The binder covers a surface of the YqeG family HAD IIIA-type phosphatase from a Clostridiaceae bacterium where a largely nonpolar helical face meets loops bearing aromatic and basic side chains. Every structure and binding outcome described here is computed rather than measured.

The target sequence is: MKGGDYLILSKNLIPDRVVQKVSEFPFQEWKEKGYAFAFLDLDNTISKDRATEPDEYSFEVIRLIRTAGFQPCLVSNAKSSRSAAFATSLGIPFIDYAGKPSPKGVFRAIQIMNANKERCIMFGDQIFTDILAAKRAGIMAVLVEPYDKKEIFYVRLKRIPEWIIRNIYGF

The starting binder, a 74-residue miniprotein, is: QTLYERLYNRYRRYNGGEDVDPIDVAIYGFMAAPDIDDDDDDDDDDDDEYSDEEKISLMIKNMIIIIIYVLLEL

Backbone model:
Amino acid sequence: MKGGDYLILSKNLIPDRVVQKVSEFPFQEWKEKGYAFAFLDLDNTISKDRATEPDEYSFEVIRLIRTAGFQPCLVSNAKSSRSAAFATSLGIPFIDYAGKPSPKGVFRAIQIMNANKERCIMFGDQIFTDILAAKRAGIMAVLVEPYDKKEIFYVRLKRIPEWIIRNIYGF
Amino acid sequence: QTLYERLYNRYRRYNGGEDVDPIDVAIYGFMAAPDIDDDDDDDDDDDDEYSDEEKISLMIKNMIIIIIYVLLEL
């Protein structure tokens, strides 16, 4: 593994695809290309920011993923108790303390799902954590727009460096 | 321990105890700052309350580090 895999290179900040919602991703098309594993960030990806339990959208997303033949896994920086509560409610496996932007949590998800890199897609709303971790791990990365637009002050600050990157690279 | 030291040590643990790149610590701290008080306690229960000023100050410092890093890469 070379230093370039873990460095912040601008190429690792560019998602392979951008969608408004996880549910709008064309899972069947990518299933036909051999993909079978969907790694999901929690906040603003399948739930509202810092939500304590799944909502109707969360369950819809899991249902859509499974109907297309994908196996979902939660990959979150959240602590074990919160990650486990969400995962148990949704009936899916999880990785807690993923440590994004490090790719190590993504590697753990590949291992527990008995997957390989070529068949995995990471979904998340944050360029500097979700996209960077996925690209460093060598898997397809899909950027989703934030699910909850009512963000508290510090969450809004997170968007500033992301806005810079999106504007430079046009995505 | 200082808030930065708590952040650095938390991130290092998630990376198997290896030395970590300061820019990745800054990214983690900026993106995960709301969760820093939610660390599962190992041994630090008595020291773990940090003021809002400390949390905001570290968050802004980390944001500035990220922006500078991005600009220098261009």

At the outset, binder helix 1 lies along target Y97 to K104, helix 2 crosses target P101, F128 and K158, and helix 3 follows target Y154 to I168. Each candidate is made from the working design, the best one so far.

If Y28S, I67V and E73S are made, binding to the target is likely to be comparable. In helix 3, valine keeps the isoleucine's contacts with target P161 and I164 despite being a carbon smaller. Binder positions 28 and 73 only graze the target before and after, which may explain why serine is tolerated. The working design stands.

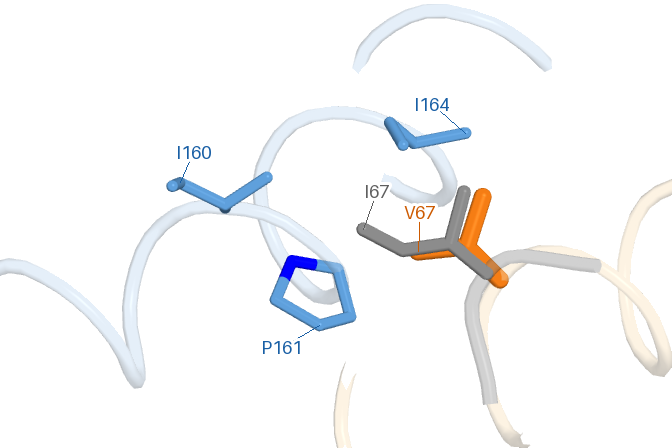
I67V beside target I160, P161 and I164, with the old side chain gray, the new one orange and target residues blue. In every panel, a dashed line is a polar contact in that particular model; the discussion ignores those that don't recur across predictions.

Against the target, the form with M31I, D40M and I66E is predicted to perform far worse than the working design, and is dropped. Binder M31 and I66 both normally rest on target F128, while loop residue D40 scarcely reaches target K79. No reliable arrangement emerges for the candidate; burying a glutamate beside an aromatic ring is one plausible cause.

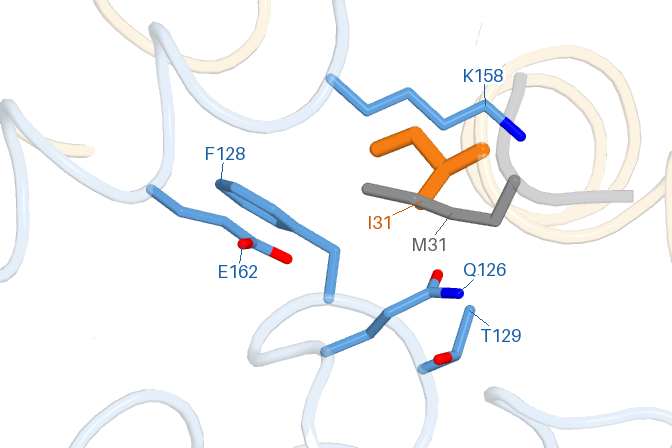
M31I with target Q126, F128, T129, K158 and E162.

The variant with I27L, F30L and L74W looks, in the prediction, like a much worse binder, and is set aside. Binder position 27 still meets target P101 and F128, and position 74 still meets target I168. In helix 2, however, the F30 ring spans target L157, K158 and P161, whereas leucine reaches only K158. That lost cover may be responsible, though it is not tested alone.

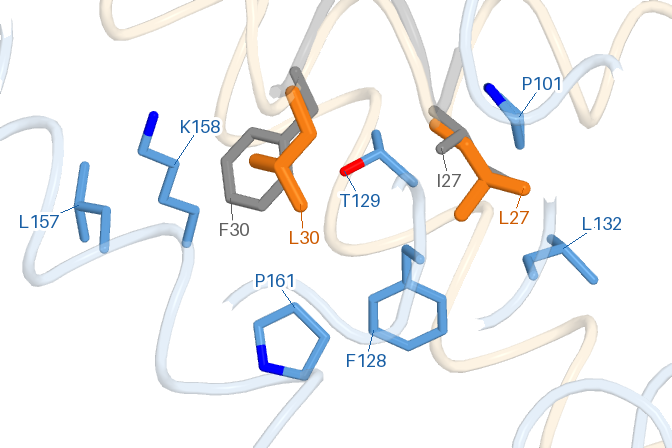
I27L and F30L among target P101, F128, L157, K158 and P161.

Combining Y14R, M31Y and D42E is likely an improvement. In helix 2, tyrosine keeps the methionine's contacts with target F128, T129 and K158 and extends to Q126 and E162; a ring tipped with a hydroxyl seems suited to this partly polar site. Binder R14 retains target Y97 but loses G99, and binder E42 makes no lasting contact. Tyrosine is the likeliest contributor, but all three substitutions enter the working design together.

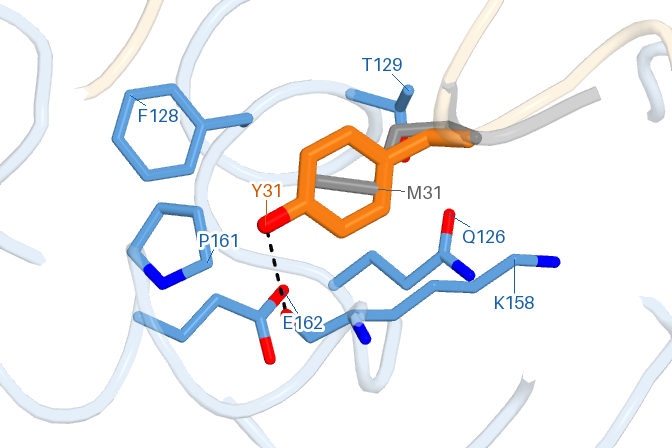
M31Y with target Q126, F128, T129, K158, P161 and E162.

Three changes are made to the binder: D24Y, F30E and E73Q. The predicted outcome is a steep decline, and none is kept. They remove the aspartate paired with target R136, put a charge in place of the helix 2 phenylalanine, and alter a glutamate now hydrogen-bonded to the backbone of target S10. The candidate cannot be placed with confidence, so the cause remains open.

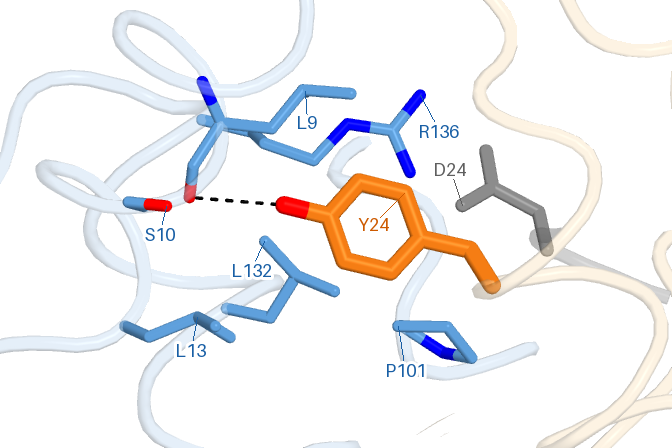
D24Y near target P101, L132 and R136.

One would expect the variant with R14P, D24Q and P34Q to bind about as tightly as the working design, which stays. Proline still touches target Y97. Binder Q24 trades the salt bridge to target R136 for a hydrogen bond and leaves P101, while binder Q34 gains target Y154 and K158. Gains and losses here and elsewhere appear to cancel.

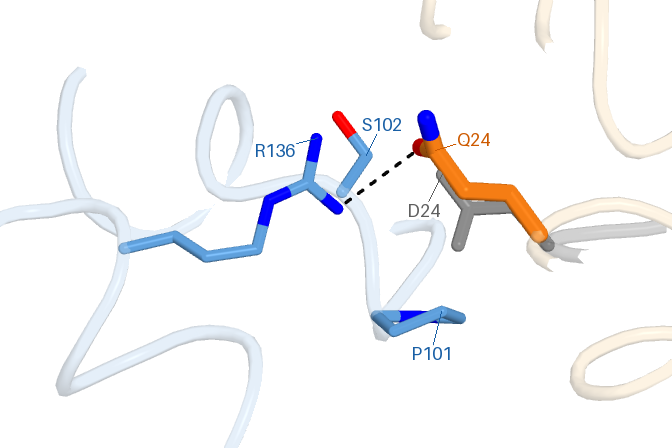
D24Q with target P101, S102 and R136.

If Y69W is made, binding is likely to be similar. The larger ring in helix 3 adds target L13 and F128 to the existing contact with L9, but binder E73 loses its hydrogen bond to target S10. The added surface brings no evident net benefit, and tyrosine is retained.

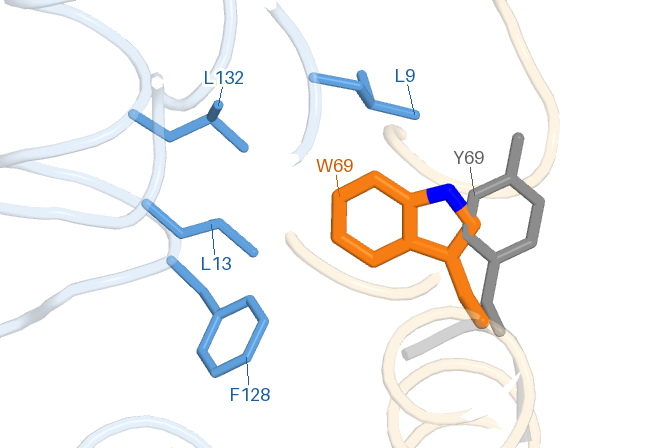
Y69W with target L9, L13, F128 and L132.

The form carrying Y11V, D24Q and Y31K is predicted to perform far worse than the working design, and is discarded. No dependable complex is obtained. Valine cannot reproduce the tyrosine's hydrogen bonds to the backbone of target G99 and S102, and lysine would bring positive charge near target K158. Since D24Q is tolerated in an earlier combination, suspicion falls on the lost tyrosines.

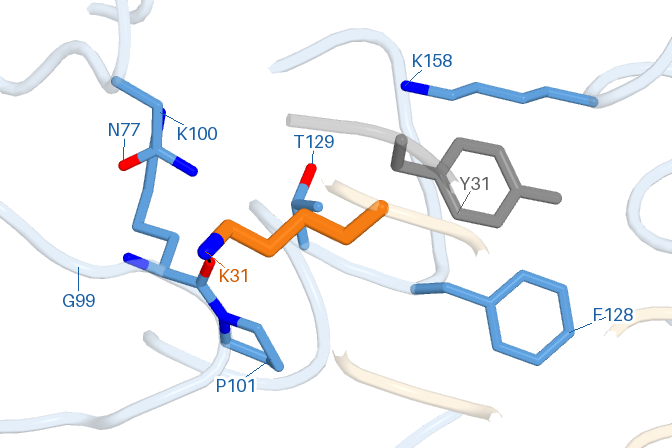
Y31K among target K100, P101, F128, T129 and K158.

The E73M variant looks, as modelled, like neither a better nor a worse binder. Near the end of helix 3, methionine exchanges the hydrogen bond to target S10 for packing across Y6, L9, S10 and L13, while binder M63 slips off target P161. The trade seems even and is not adopted.

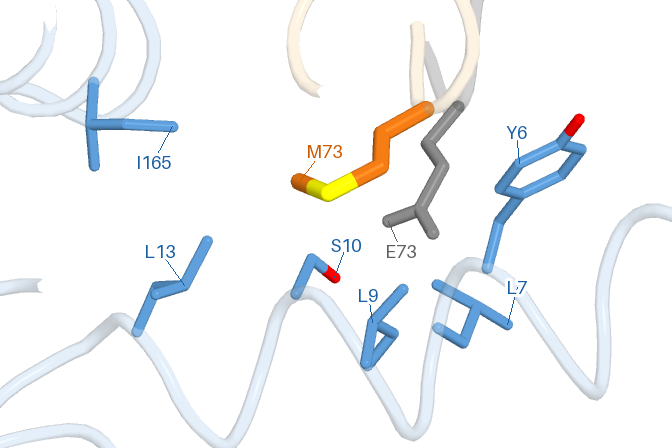
E73M with target Y6, L9, S10 and L13.

Together, R14K, I27V and F30P are likely a severe setback, and go no further. Binder I27 and F30 supply much of the nonpolar face of helix 2. Valine shortens the first, and proline both removes the ring of the second and tends to break helices. This is inference, as the candidate has no trustworthy bound structure.

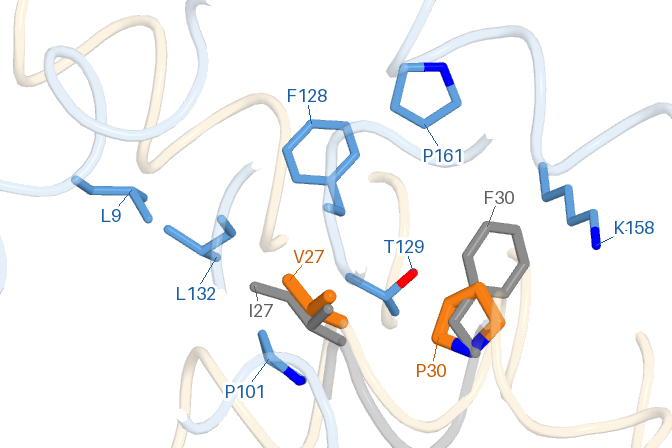
I27V and F30P among target L9, P101, F128, K158 and P161.

A change is made at the binder's last residue: L74F. Predicted binding is essentially unchanged. Phenylalanine keeps target I168 and adds Y169, but packing at a chain end, which is often mobile, may be worth little. Leucine stays.

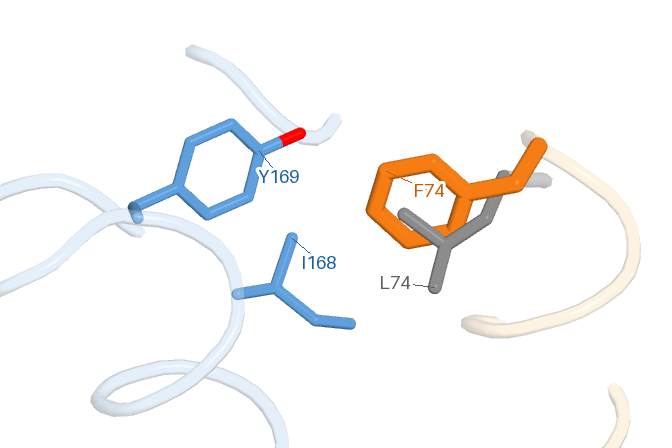
L74F beside target I168 and Y169.

One would expect the K55I variant to bind more tightly than the working design. The helix 3 lysine has no persistent partner, whereas isoleucine lies against target Y154, plausibly giving that ring a better nonpolar neighbour. Hydrogen bonds also appear from binder D52 to target Y154 and from binder Y31 to target E162, although some contacts with target G99 and P161 lapse. This single substitution is carried forward.

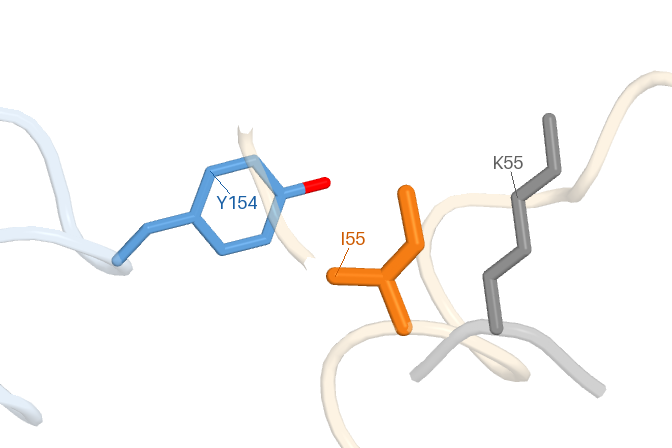
K55I beside target Y154.

If Y69H is made, binding is likely to be comparable. Histidine preserves packing against target L9 but gives up the tyrosine's hydrogen bond to the backbone of L7, suggesting that this bond matters little. The working design is unchanged.

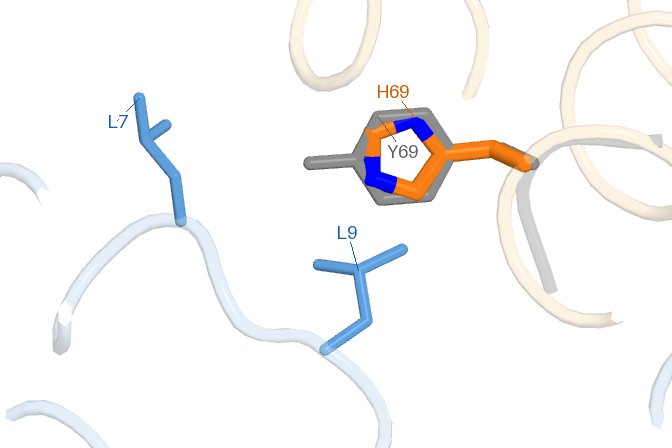
Y69H beside target L7 and L9.

The form with D39E, D48T and Y69H is predicted to perform better, and becomes the working design. In the binder's acidic loop, the longer E39 reaches target N77, where aspartate has no stable contact, and position 48 remains unengaged. Histidine behaves as before, and binder M59 leaves target Y154. Because Y69H alone is neutral, the gain probably involves the loop substitutions, though the contacts explain it only thinly.

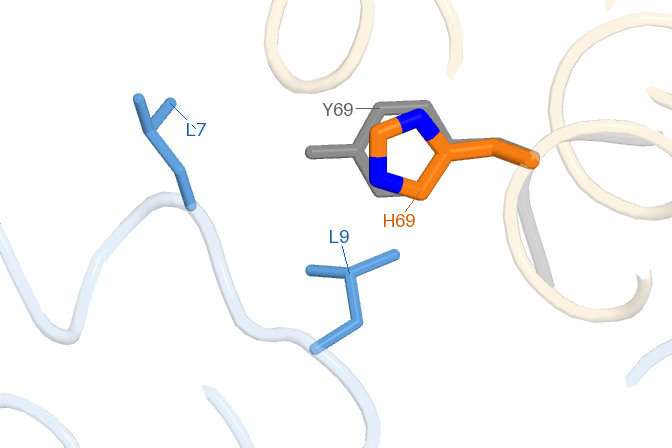
Y69H in this combination, with target L7 and L9.

The variant with Y31R, I67L and E73K looks like a far worse binder in the prediction, and is rejected. Arginine hydrogen-bonds to target Q126 but loses F128, T129 and E162, and sits close to the like charge of K158. Lysine forfeits the glutamate's hydrogen bonds to target L9 and S10, while leucine keeps target I164 and adds P161. Either new positive residue could account for the decline.

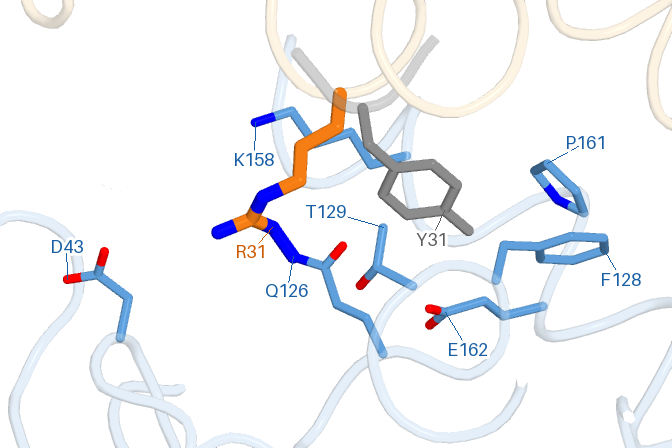
Y31R among target Q126, F128, T129, K158 and E162.

E42V is likely a wash. The loop glutamate by now forms a hydrogen bond to target Y97, which valine merely brushes. Such a bond may be worth little when water competes for it, and glutamate stays.

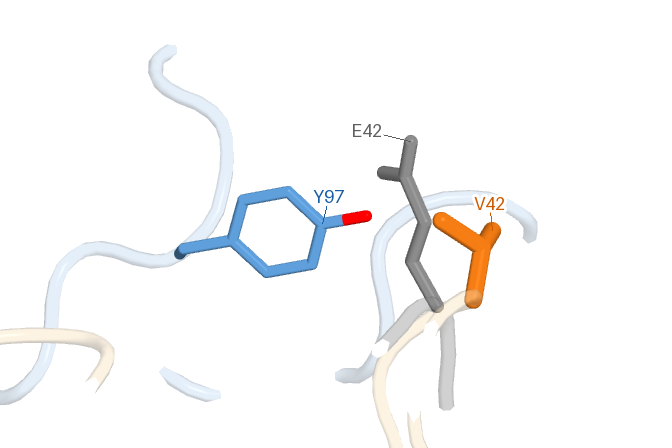
E42V beside target Y97.

The best design overall carries Y14R, M31Y, D39E, D42E, D48T, K55I and Y69H. It is predicted to bind far better than the start, with a confidently modelled interface.

Its sequence is: QTLYERLYNRYRRRNGGEDVDPIDVAIYGFYAAPDIDDEDDEDDDDDTEYSDEEIISLMIKNMIIIIIHVLLEL

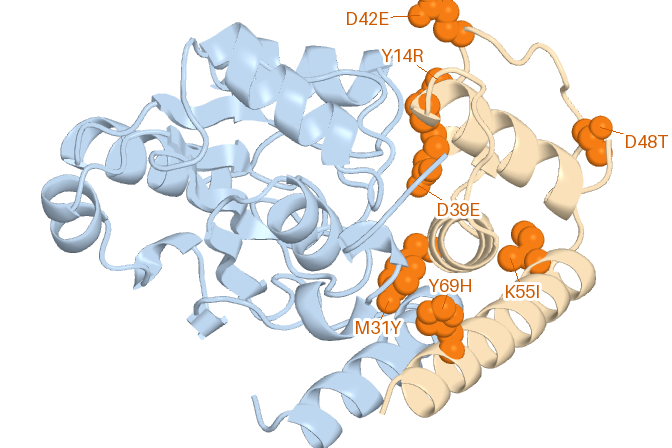
The whole final complex, with the target pale blue, the binder pale orange and side chains that differ from the start as orange spheres.

For this target, the predictions favor a nonpolar core in which binder I27, F30, M63, I66 and V70 cover target P101, F128, P161 and I165. They favor aromatic rings at binder positions 30 and 31, with tyrosine at 31 reaching target Q126 and E162, and a nonpolar side chain at binder position 55 against target Y154, the only gain traced to a single substitution. Around this core, the favored design offers hydrogen bonds from Y11 and N15 to target S102, a polar partner at position 24 for target R136, and an acidic loop facing target R50, R82 and K158.

Binder positions 42, 69, 73 and 74 allow some variety, but extra packing at the last three brings no predicted gain. The combinations to avoid are those that remove the ring at binder position 30 or put charge at 30, 31 or 66, bearing in mind that none of these substitutions is tested alone.